# Design review of a nanobody against flagellar protein FliT

Target, FliT from Chitinimonas sp. BJB300: MAVSDTRLSDYTHLLELTQALLALARAEAWDTLLDAIPAQQAAMAATLRGNDALSNCPADIRAALTALIKQIDTANREVLERVTAWRTQVSAILEEINATRQNGKRISRAYGG

Starting nanobody (VHH, 118 residues): EVQLVESGGGLVQPGGSLRLSCAASDYISSFLYVGWYRQAPGKGREFVAAIFRAGLTVYADSVKGRFTISRDNSKNTVYLQMNSLRAEDTAVYYCAAEGEDGSGDLYWGQGTQVTVSS

Folding the sequences together gives this model.
């Protein structure tokens, strides 16, 4: 198999996995997204491992790979934004719960609890 | 022309730490990603870690938990913090970057030697 065909296949597969993460983030399917992250990270590392041989690819193929990695980067940005927003919302909810529980503990301690 | 200059390599005992730096001649934020590769004597070049423009980081399994890649845009530099170093980490470490100009070119630095020996 030619190096350029392998590289295109690797980048295309990585884009598909990254787009799947994005779909999960948009659906707010957080548990499923967390389960899928290791496979996408492994594919990313494997794809970048092959960049040592990139000079062996024709220039038009290298440009196509750049376009793919740009799409991957854009999708990753939106995944990170959505995950960050979710974590912020969860943190705010947990802080409210903790404040309610602490107030309840203060009242209990004051009256013999 | 983009130039990447690595520094911070040296001789260290097993269990020690080093921090590598990759300084760029162009804005580091203009690259799609910046990564580190390494080459041990008699072996092919191996991916180590990368940081994407959006902030996503990626690591090879062999370095996860020991190495941390980071970026300081104000200093135009990417760092590789290497902790718990082992003899197998001995290599020349190369910084590499991919621009977003559509050329498909991957820019490489000259390399910095890291030697871990007891």
């Amino acid at each position: 198999m030619a190096v350029s065909d392998t590289r295109l296949s690797d980048y295309t597969h990585l884009l598909e996995l990254t787009q799947a993460l994005l779909a999960l983030a948009r659906a707010e399917a957080w548990d499923t997204l967390l389960d899928a992250i290791p496979a996408q990270q492994a594919a990313m590392a494997a794809t970048l491992r092959g960049n040592d041989a990139l000079s062996n690819c024709p220039a038009d193929i290298r440009a196509a790979l750049t376009a793919l990695i740009k799409q991957i980067d854009t999708a990753n940005r939106e995944v990170l934004e959505r995950v960050t927003a979710w974590r912020t919302q969860v943190s705010a909810i947990l802080e409210e719960i903790n404040a309610t529980r602490q107030n309840g503990k203060r009242i209990s301690r004051a009256y013999g609890g | 022309e983009v130039q990447l200059v690595e520094s911070g390599g040296g001789l260290v005992q097993p269990g020690g730490s080093l921090r590598l730096s990759c300084a760029a001649s162009d804005y580091i934020s203009s690259f799609l990603y910046v990564g580190w590769y390494r080459q041990a004597p008699g072996k092919g070049r191996e991916f180590v870690a990368a940081i994407f423009r959006a902030g996503l980081t990626v690591y090879a399994d062999s370095v996860k938990g020991r190495f941390t890649i980071s970026r300081d845009n104000s200093k135009n530099t990417v760092y590789l913090q290497m902790n718990s170093l082992r003899a197998e980490d001995t290599a020349v470490y190369y910084c590499a970057a991919e621009g977003e100009d559509g050329s498909g070119d991957l820019y490489w630095g000259q390399g910095t030697q890291v030697t871990v020996s007891s």

The site was mostly helical, with a hydrophobic patch formed by FliT Met44, Ala45, Leu48 and Ile69. The nanobody covered it with Tyr33, Phe47, Phe52 and Val58. At the polar rim, CDR2 met FliT Asp73, Asn76 and Arg77, CDR3 reached FliT Arg62, Thr66 and Lys70, and the framework rested on FliT Asp52, in a loop.

All structures and effects on binding described here came from computational prediction, not laboratory measurement. Numbering is sequential along each chain rather than by an antibody scheme.

## 1. Leu56 to Phe and Gly104 to Arg

I'd call Leu56 to Phe with Gly104 to Arg a predicted loser against the starting design. Leu56 in CDR2 had rested on FliT Met44 and Asn76, while Gly104 in CDR3 had grazed the surface around FliT Arg62. The mutant could not be placed reliably. Added bulk or repulsion between the arginines may have contributed.

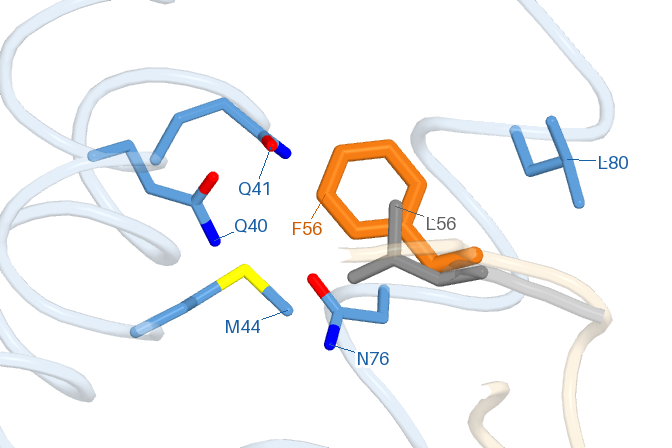
Leu56 to Phe near FliT Met44, Asn76 and Leu80, with the old side chain gray, the new one orange and target residues blue. Throughout, dashed lines are the polar contacts of just the one model drawn; the text goes by what most predictions agree on, which may be fewer bonds.

## 2. Leu32 to Gly

On this prediction, Leu32 to Gly would make binding far weaker. Leu32 in CDR1 had lain against FliT Lys70, and without it no dependable pose emerged. Glycine probably both removed packing against the lysine's hydrocarbon stem and loosened the loop.

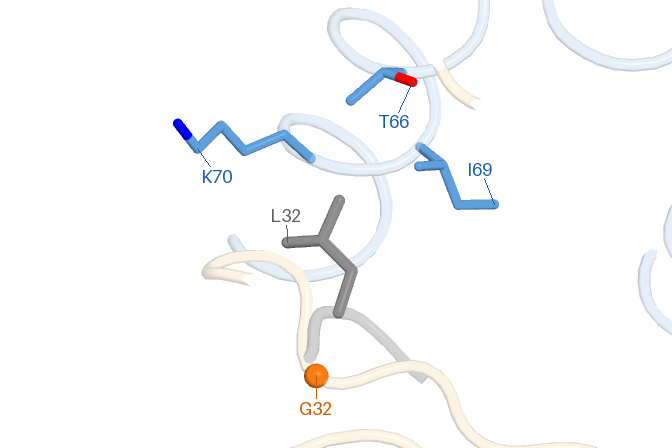
Leu32 to Gly, overlaid on the earlier pose, with FliT Thr66, Ile69 and Lys70.

## 3. Ala54 to Thr and Tyr59 to His

With Ala54 to Thr and Tyr59 to His, both in CDR2, the modelled interaction was strongly disfavoured. Ala54 had sat against FliT Arg77, whereas Tyr59 had only brushed FliT Ala45. Branched threonine may have crowded the helix, but the pose was uncertain and neither substitution was tested alone.

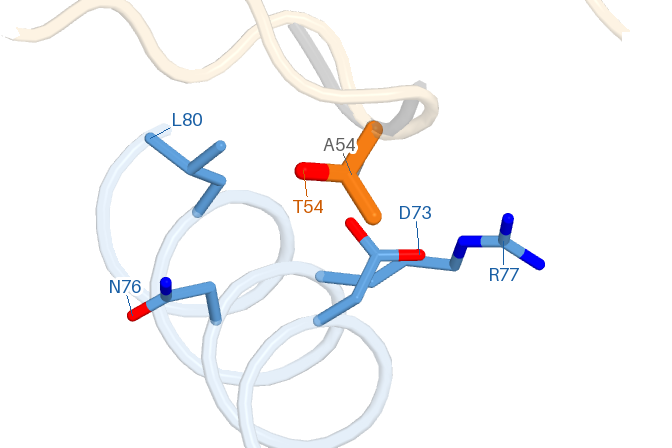
Ala54 to Thr, overlaid on the earlier pose, with FliT Asp73, Asn76 and Arg77.

## 4. Leu32 to Val and Ala54 to Ser

For Leu32 to Val with Ala54 to Ser, the computed verdict was a large loss. The original residues had contacted FliT Lys70 and Arg77, respectively, and the mutant gave no trustworthy complex. Valine may have been too short to replace leucine, although the pair did not reveal which substitution was responsible.

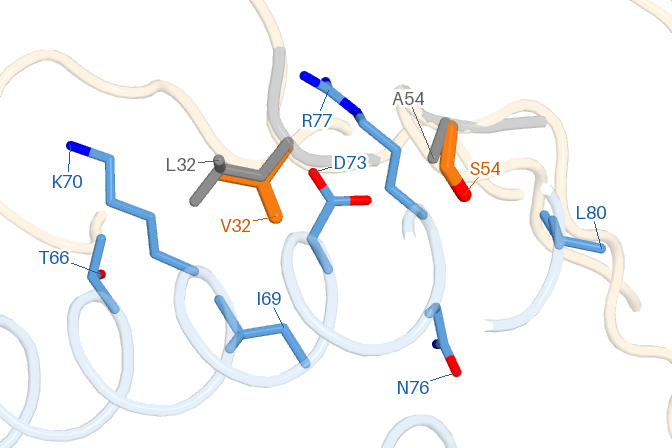
Leu32 to Val and Ala54 to Ser, overlaid on the earlier pose, with FliT Lys70, Asp73 and Arg77.

## 5. Tyr33 to His and Gly104 to Tyr

The mutant combining Tyr33 to His and Gly104 to Tyr was, as modelled, a much weaker binder. Tyr33 in CDR1 had covered FliT Leu48 and Ile69 and hydrogen-bonded to FliT Asn51. No reliable pose remained. The smaller histidine might have failed at that double role, or a ring might have fitted poorly in place of Gly104.

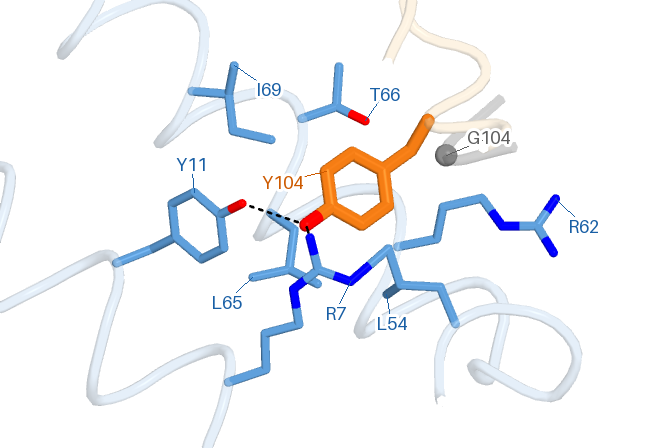
Gly104 to Tyr with FliT Leu54, Arg62, Thr66 and Ile69.

## 6. Gly104 to Asp

When Gly104 to Asp was introduced into the running best, still the starting design, predicted binding declined sharply. Glycine had made only glancing contact with FliT Leu54, Arg62, Ala63 and Thr66. An acid might have complemented that arginine, yet the mutant found no convincing placement. This suggested that the loop needed glycine's small size or backbone freedom.

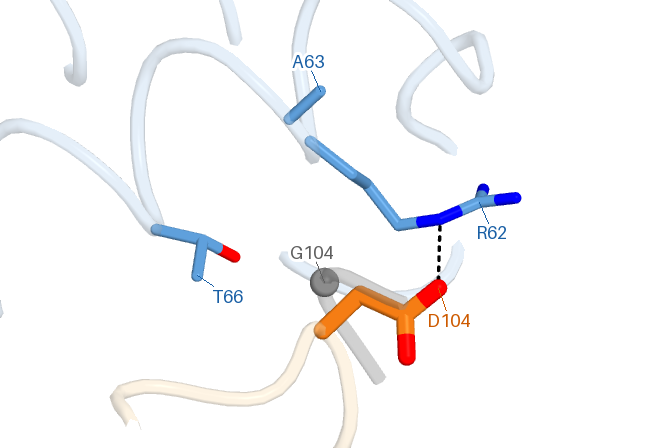
Gly104 to Asp with FliT Arg62, Ala63 and Thr66.

## 7. Glu98 to Met and Gly102 to Ser

I'd call Glu98 to Met with Gly102 to Ser a predicted winner by a wide margin, and this CDR3 mutant became the running best. Glu98 had hydrogen-bonded to FliT Thr66, whereas Met98 lay against the hydrophobic FliT Ile69. Residue 102 stayed peripheral, skimming FliT Ala63 and Thr66 as glycine and FliT Ala59 and Ala63 as serine. The binder's Arg53 also ceased to sit near the like-charged FliT Arg77.

New packing, reduced repulsion or a steadier loop could each have helped, so neither substitution could claim the gain.

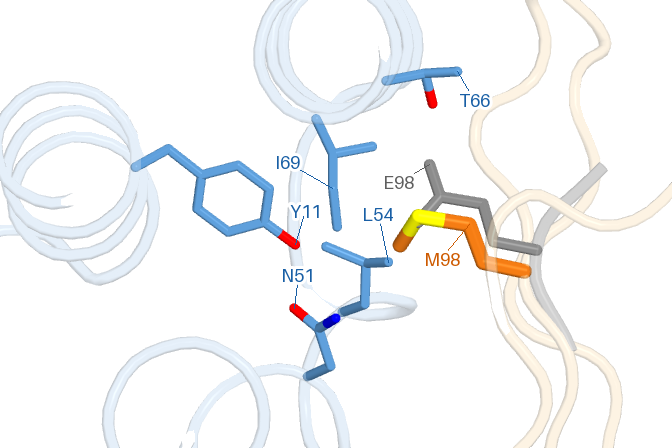
Glu98 to Met with FliT Asn51, Leu54, Thr66 and Ile69.

## 8. Leu32 to Ile and Met98 to Gly

Leu32 to Ile with Met98 to Gly would, on this prediction, make binding far weaker than in the new running best. There, both residues had touched FliT Ile69, and Leu32 also reached FliT Lys70. The mutant's placement was unreliable. Glycine may have left a cavity, and isoleucine's branching may have suited the site less well.

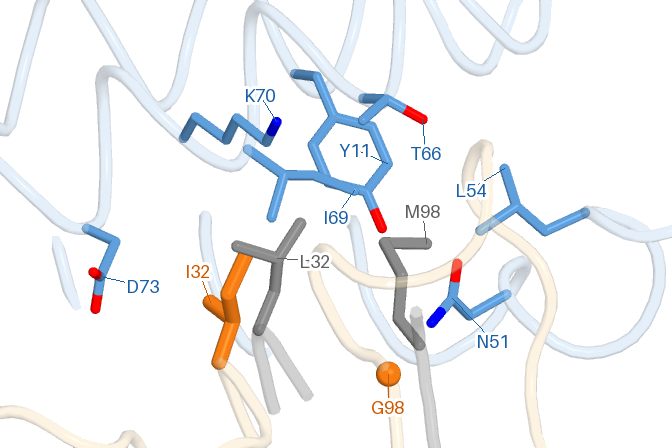
Leu32 to Ile and Met98 to Gly with FliT Thr66, Ile69 and Lys70.

## 9. Ala54 to Asn

Under Ala54 to Asn, the predicted interaction was heavily disfavoured. Alanine had nestled against FliT Arg77 while its backbone hydrogen-bonded to FliT Asp73. Asparagine offered polar groups to a polar surface but yielded no credible pose, probably because it was too large for so close an approach.

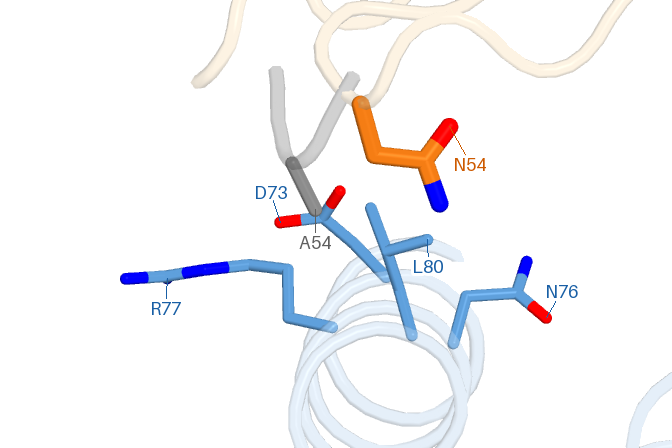
Ala54 to Asn with FliT Asp73, Asn76 and Arg77.

## 10. Glu100 to Asp and Leu106 to Phe

Glu100 to Asp with Leu106 to Phe drew a computed verdict of a large loss. Asp100 turned simple packing against FliT Lys70 into a salt bridge, and Phe106 added FliT Leu54 to leucine's contact with FliT Asn51. However, the binder lost Ser103's backbone hydrogen bond and Asp105's salt bridge to FliT Arg62, along with Tyr37's contact with FliT Asp52. The local gains apparently came at the expense of the surrounding fit.

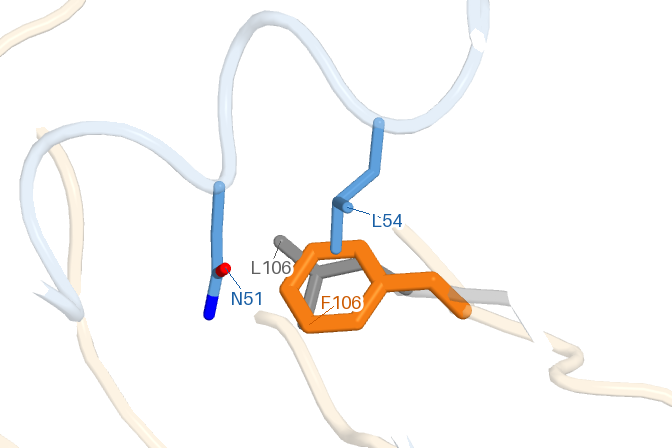
Leu106 to Phe with FliT Asn51 and Leu54.

## 11. Glu100 to His and Ser103 to Ala

Modelled with the target, the mutant carrying Glu100 to His and Ser103 to Ala seemed a much weaker binder. His100 exchanged packing against FliT Lys70 for a backbone hydrogen bond to it. Ala103 lost serine's backbone bond to FliT Arg62, and the binder's Ala54 lost its own to FliT Asp73. Since neither bond involved a replaced side chain, the loops had probably shifted.

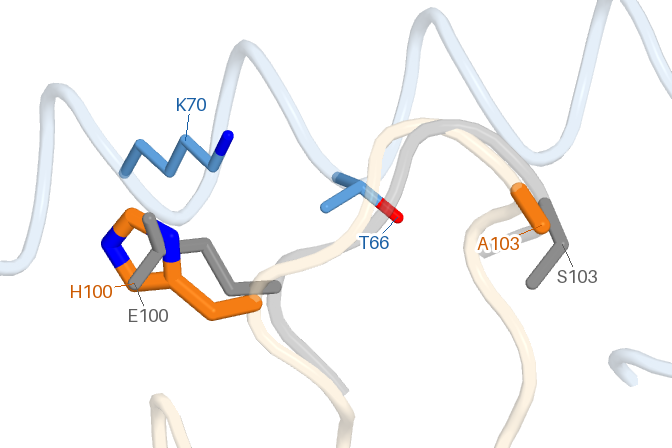
Glu100 to His and Ser103 to Ala with FliT Thr66 and Lys70.

## 12. Gly104 to Phe

When Gly104 to Phe entered the running best, computed binding fell steeply. Where glycine had scarcely met the target, the ring pressed against FliT Thr66 and Ile69. Meanwhile, the binder's Leu32, Tyr33 and Tyr37 lost contact with FliT Lys70, Ile69 and Asp52, respectively, and its Arg53 again approached FliT Arg77. The ring seemed to make room for itself by disturbing established packing.

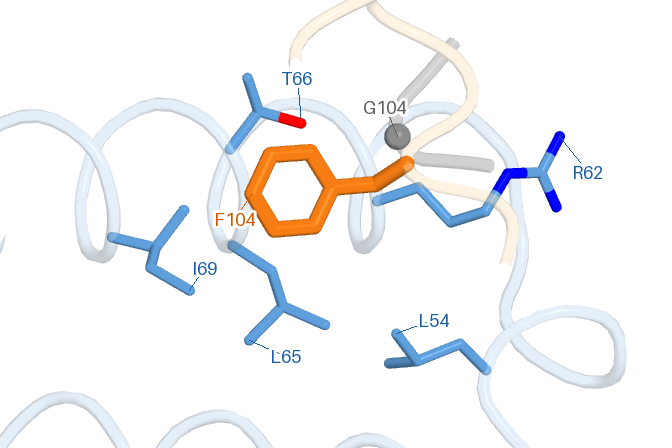
Gly104 to Phe with FliT Arg62, Thr66 and Ile69.

## 13. Gly55 to Ile and Ser102 to His

I'd call Gly55 to Ile with Ser102 to His a heavy loser for predicted binding. Both positions had been marginal contacts. Ile55 now reached FliT Leu80, while His102 lay against FliT Ile69, Lys70 and Asp73, hydrogen-bonding to that aspartate and, through the backbone, to FliT Thr66. But the pose shifted, and the binder's Leu32, Tyr33 and Tyr37 lost the same contacts as in the previous mutant. The new interactions apparently did not repay the rearrangement.

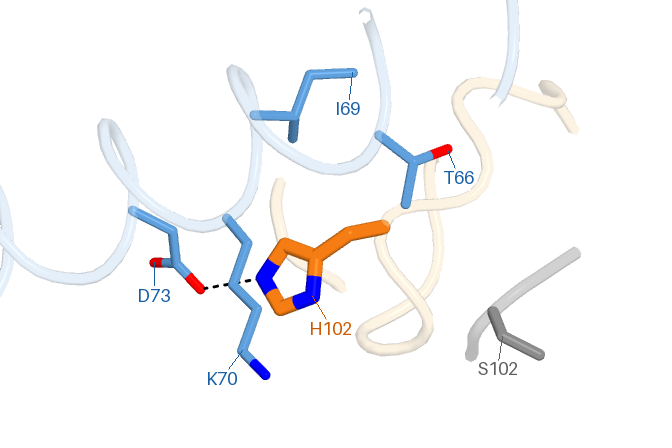
Ser102 to His, with the old binder overlaid on the new pose, beside FliT Thr66, Ile69, Lys70 and Asp73.

## 14. Gly55 to Tyr

Gly55 to Tyr was predicted to make binding far weaker. Gly55 in CDR2 had only grazed FliT Leu80, and although a ring could in principle cover that leucine, no dependable complex formed in the model. The loop may have needed a backbone shape that glycine adopts easily, or simply lacked room.

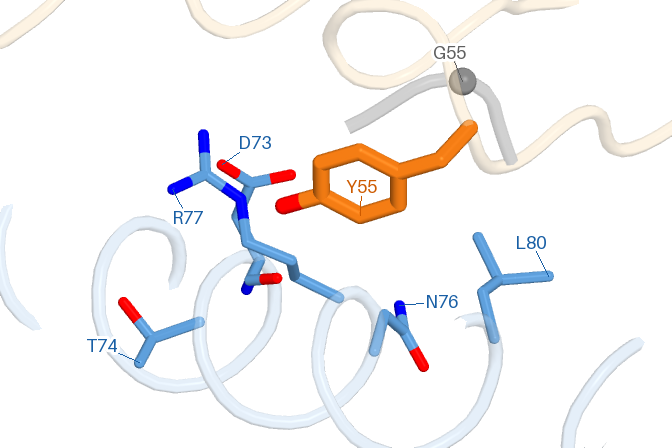
Gly55 to Tyr, overlaid on the earlier pose, with FliT Asn76, Arg77 and Leu80.

## 15. Val58 to Ile

With Val58 to Ile, the computed interaction was strongly disfavoured. Val58 in CDR2 had fitted against FliT Met44 and Ala45. Isoleucine kept the hydrophobic character and added just one methylene group, yet left the pose uncertain. Tight packing was a plausible cause, though no contacts were available to confirm it.

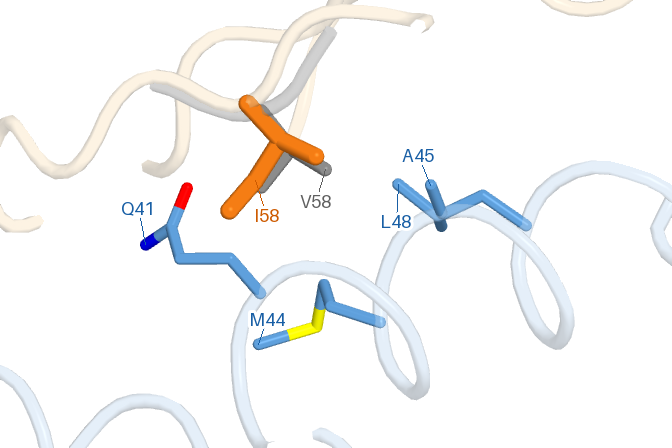
Val58 to Ile with FliT Met44, Ala45 and Leu48.

## 16. Leu106 to Trp

For Leu106 to Trp, the predicted verdict was a large loss. Tryptophan kept leucine's contact with FliT Asn51 and added FliT Leu54, as phenylalanine had. The binder's Tyr33 and Phe52, however, came away from FliT Ile69, and its Tyr37 from FliT Asp52. A large ring here probably kept neighbouring residues from seating closely.

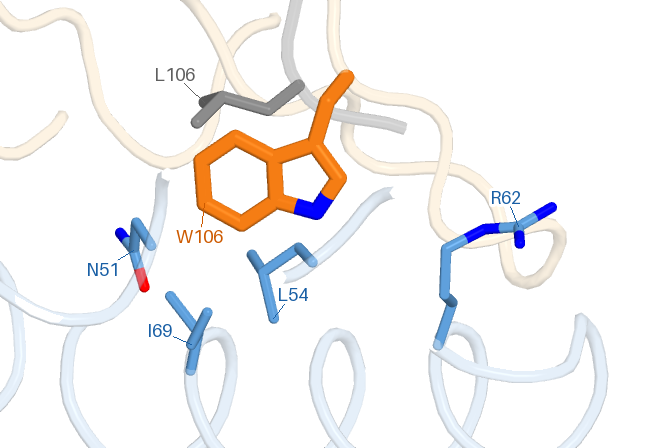
Leu106 to Trp with FliT Asn51, Leu54 and Ile69.

## 17. Ala54 to Ser

The Ala54 to Ser mutant was, as modelled, a stronger binder, and it became the running best. Serine kept the backbone hydrogen bond to FliT Asp73 and the contact with FliT Arg77, while adding a side-chain bond to that aspartate and packing against FliT Asn76. The binder's Leu56 and Val58 gained FliT Leu80 and Leu48, respectively, although its Tyr33 lost FliT Ile69.

Serine seemed small enough to supply a hydrogen bond where asparagine had not fitted. This cast suspicion on Leu32 to Val in mutant 4, though that background differed.

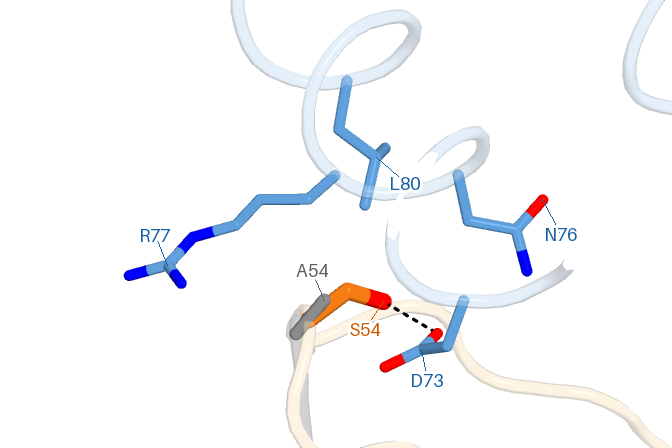
Ala54 to Ser with FliT Asp73, Asn76, Arg77 and Leu80.

## 18. Met98 to Glu

When Met98 to Glu was introduced, predicted binding held about steady, and the running best kept methionine. The reversion traded packing against FliT Ile69 for the original hydrogen bond to FliT Thr66. The binder's Leu32 also left FliT Ile69, while its Arg45 gained FliT Asp52.

Methionine was therefore dispensable once Ser54 was present. That hinted at a role for Gly102 to Ser in mutant 7, which serine's faint contacts did not explain.

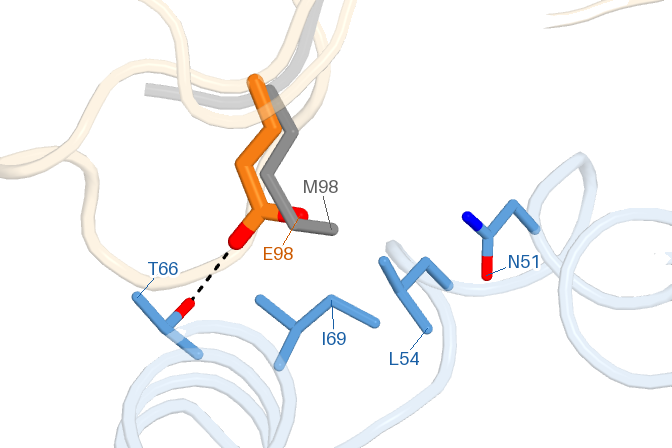
Met98 to Glu with FliT Thr66 and Ile69.

## 19. Ser103 to Asp

I'd call Ser103 to Asp roughly neutral for predicted binding, and it was not carried forward. The backbone hydrogen bond to FliT Arg62 survived, but the binder's Asp105 lost its salt bridge to that arginine, and its Ser54 lost contact with FliT Asn76. The new negative charge nearby may have offset the missing bridge.

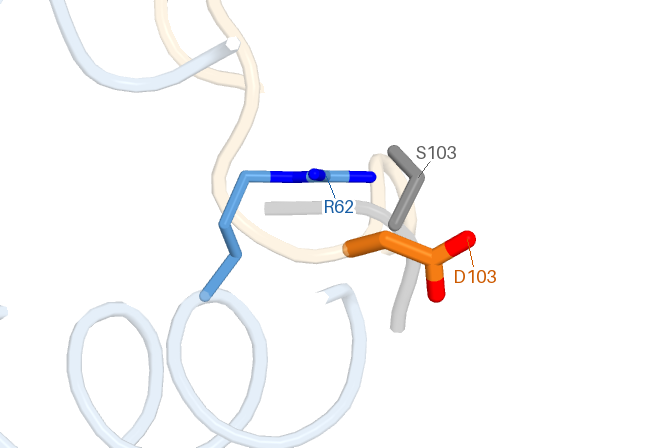
Ser103 to Asp with FliT Arg62.

## The overall best design

The best design was mutant 17, carrying Ala54 to Ser, Glu98 to Met and Gly102 to Ser. It was predicted to bind far better than the starting nanobody, with a confidently modelled interface.

Final sequence: EVQLVESGGGLVQPGGSLRLSCAASDYISSFLYVGWYRQAPGKGREFVAAIFRSGLTVYADSVKGRFTISRDNSKNTVYLQMNSLRAEDTAVYYCAAMGEDSSGDLYWGQGTQVTVSS

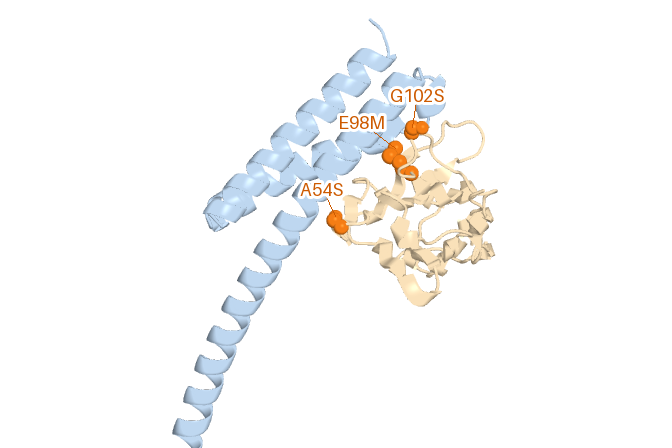
The final complex, with FliT pale blue, the nanobody pale orange and the side chains that differ from the start as orange spheres.

## What this target wants from a binder

The predictions favoured closely fitted cover for FliT Met44, Ala45, Leu48 and Ile69, supplied by the binder's aromatic Tyr33, Phe47 and Phe52 and aliphatic Leu32 and Val58. Every mutant that replaced Leu32 fared far worse, as did even isoleucine at position 58. Alongside this core, the binder's Tyr33 hydrogen-bonded to FliT Asn51, its Tyr37 bonded to the backbone of FliT Leu48, and its Tyr37 and Trp108 rested on FliT Asp52.

At the rim, the clearest preference was for a small hydrogen-bond donor, serine, at binder position 54 facing FliT Asp73, with the binder's Leu56 covering FliT Asn76 and Leu80. In CDR3, position 98 accepted methionine or glutamate, and position 103 accepted serine or aspartate, both of which kept the backbone bond to FliT Arg62. Ser102 appeared worth retaining, although it was never tested alone.

The predictions argued against replacing the binder's Gly55 or Gly104, going larger than serine at position 54, or putting an aromatic ring at position 106. Bulkier side chains often made new contacts while established ones disappeared, so the favoured design was one that added a small, well-matched group and kept the core seated.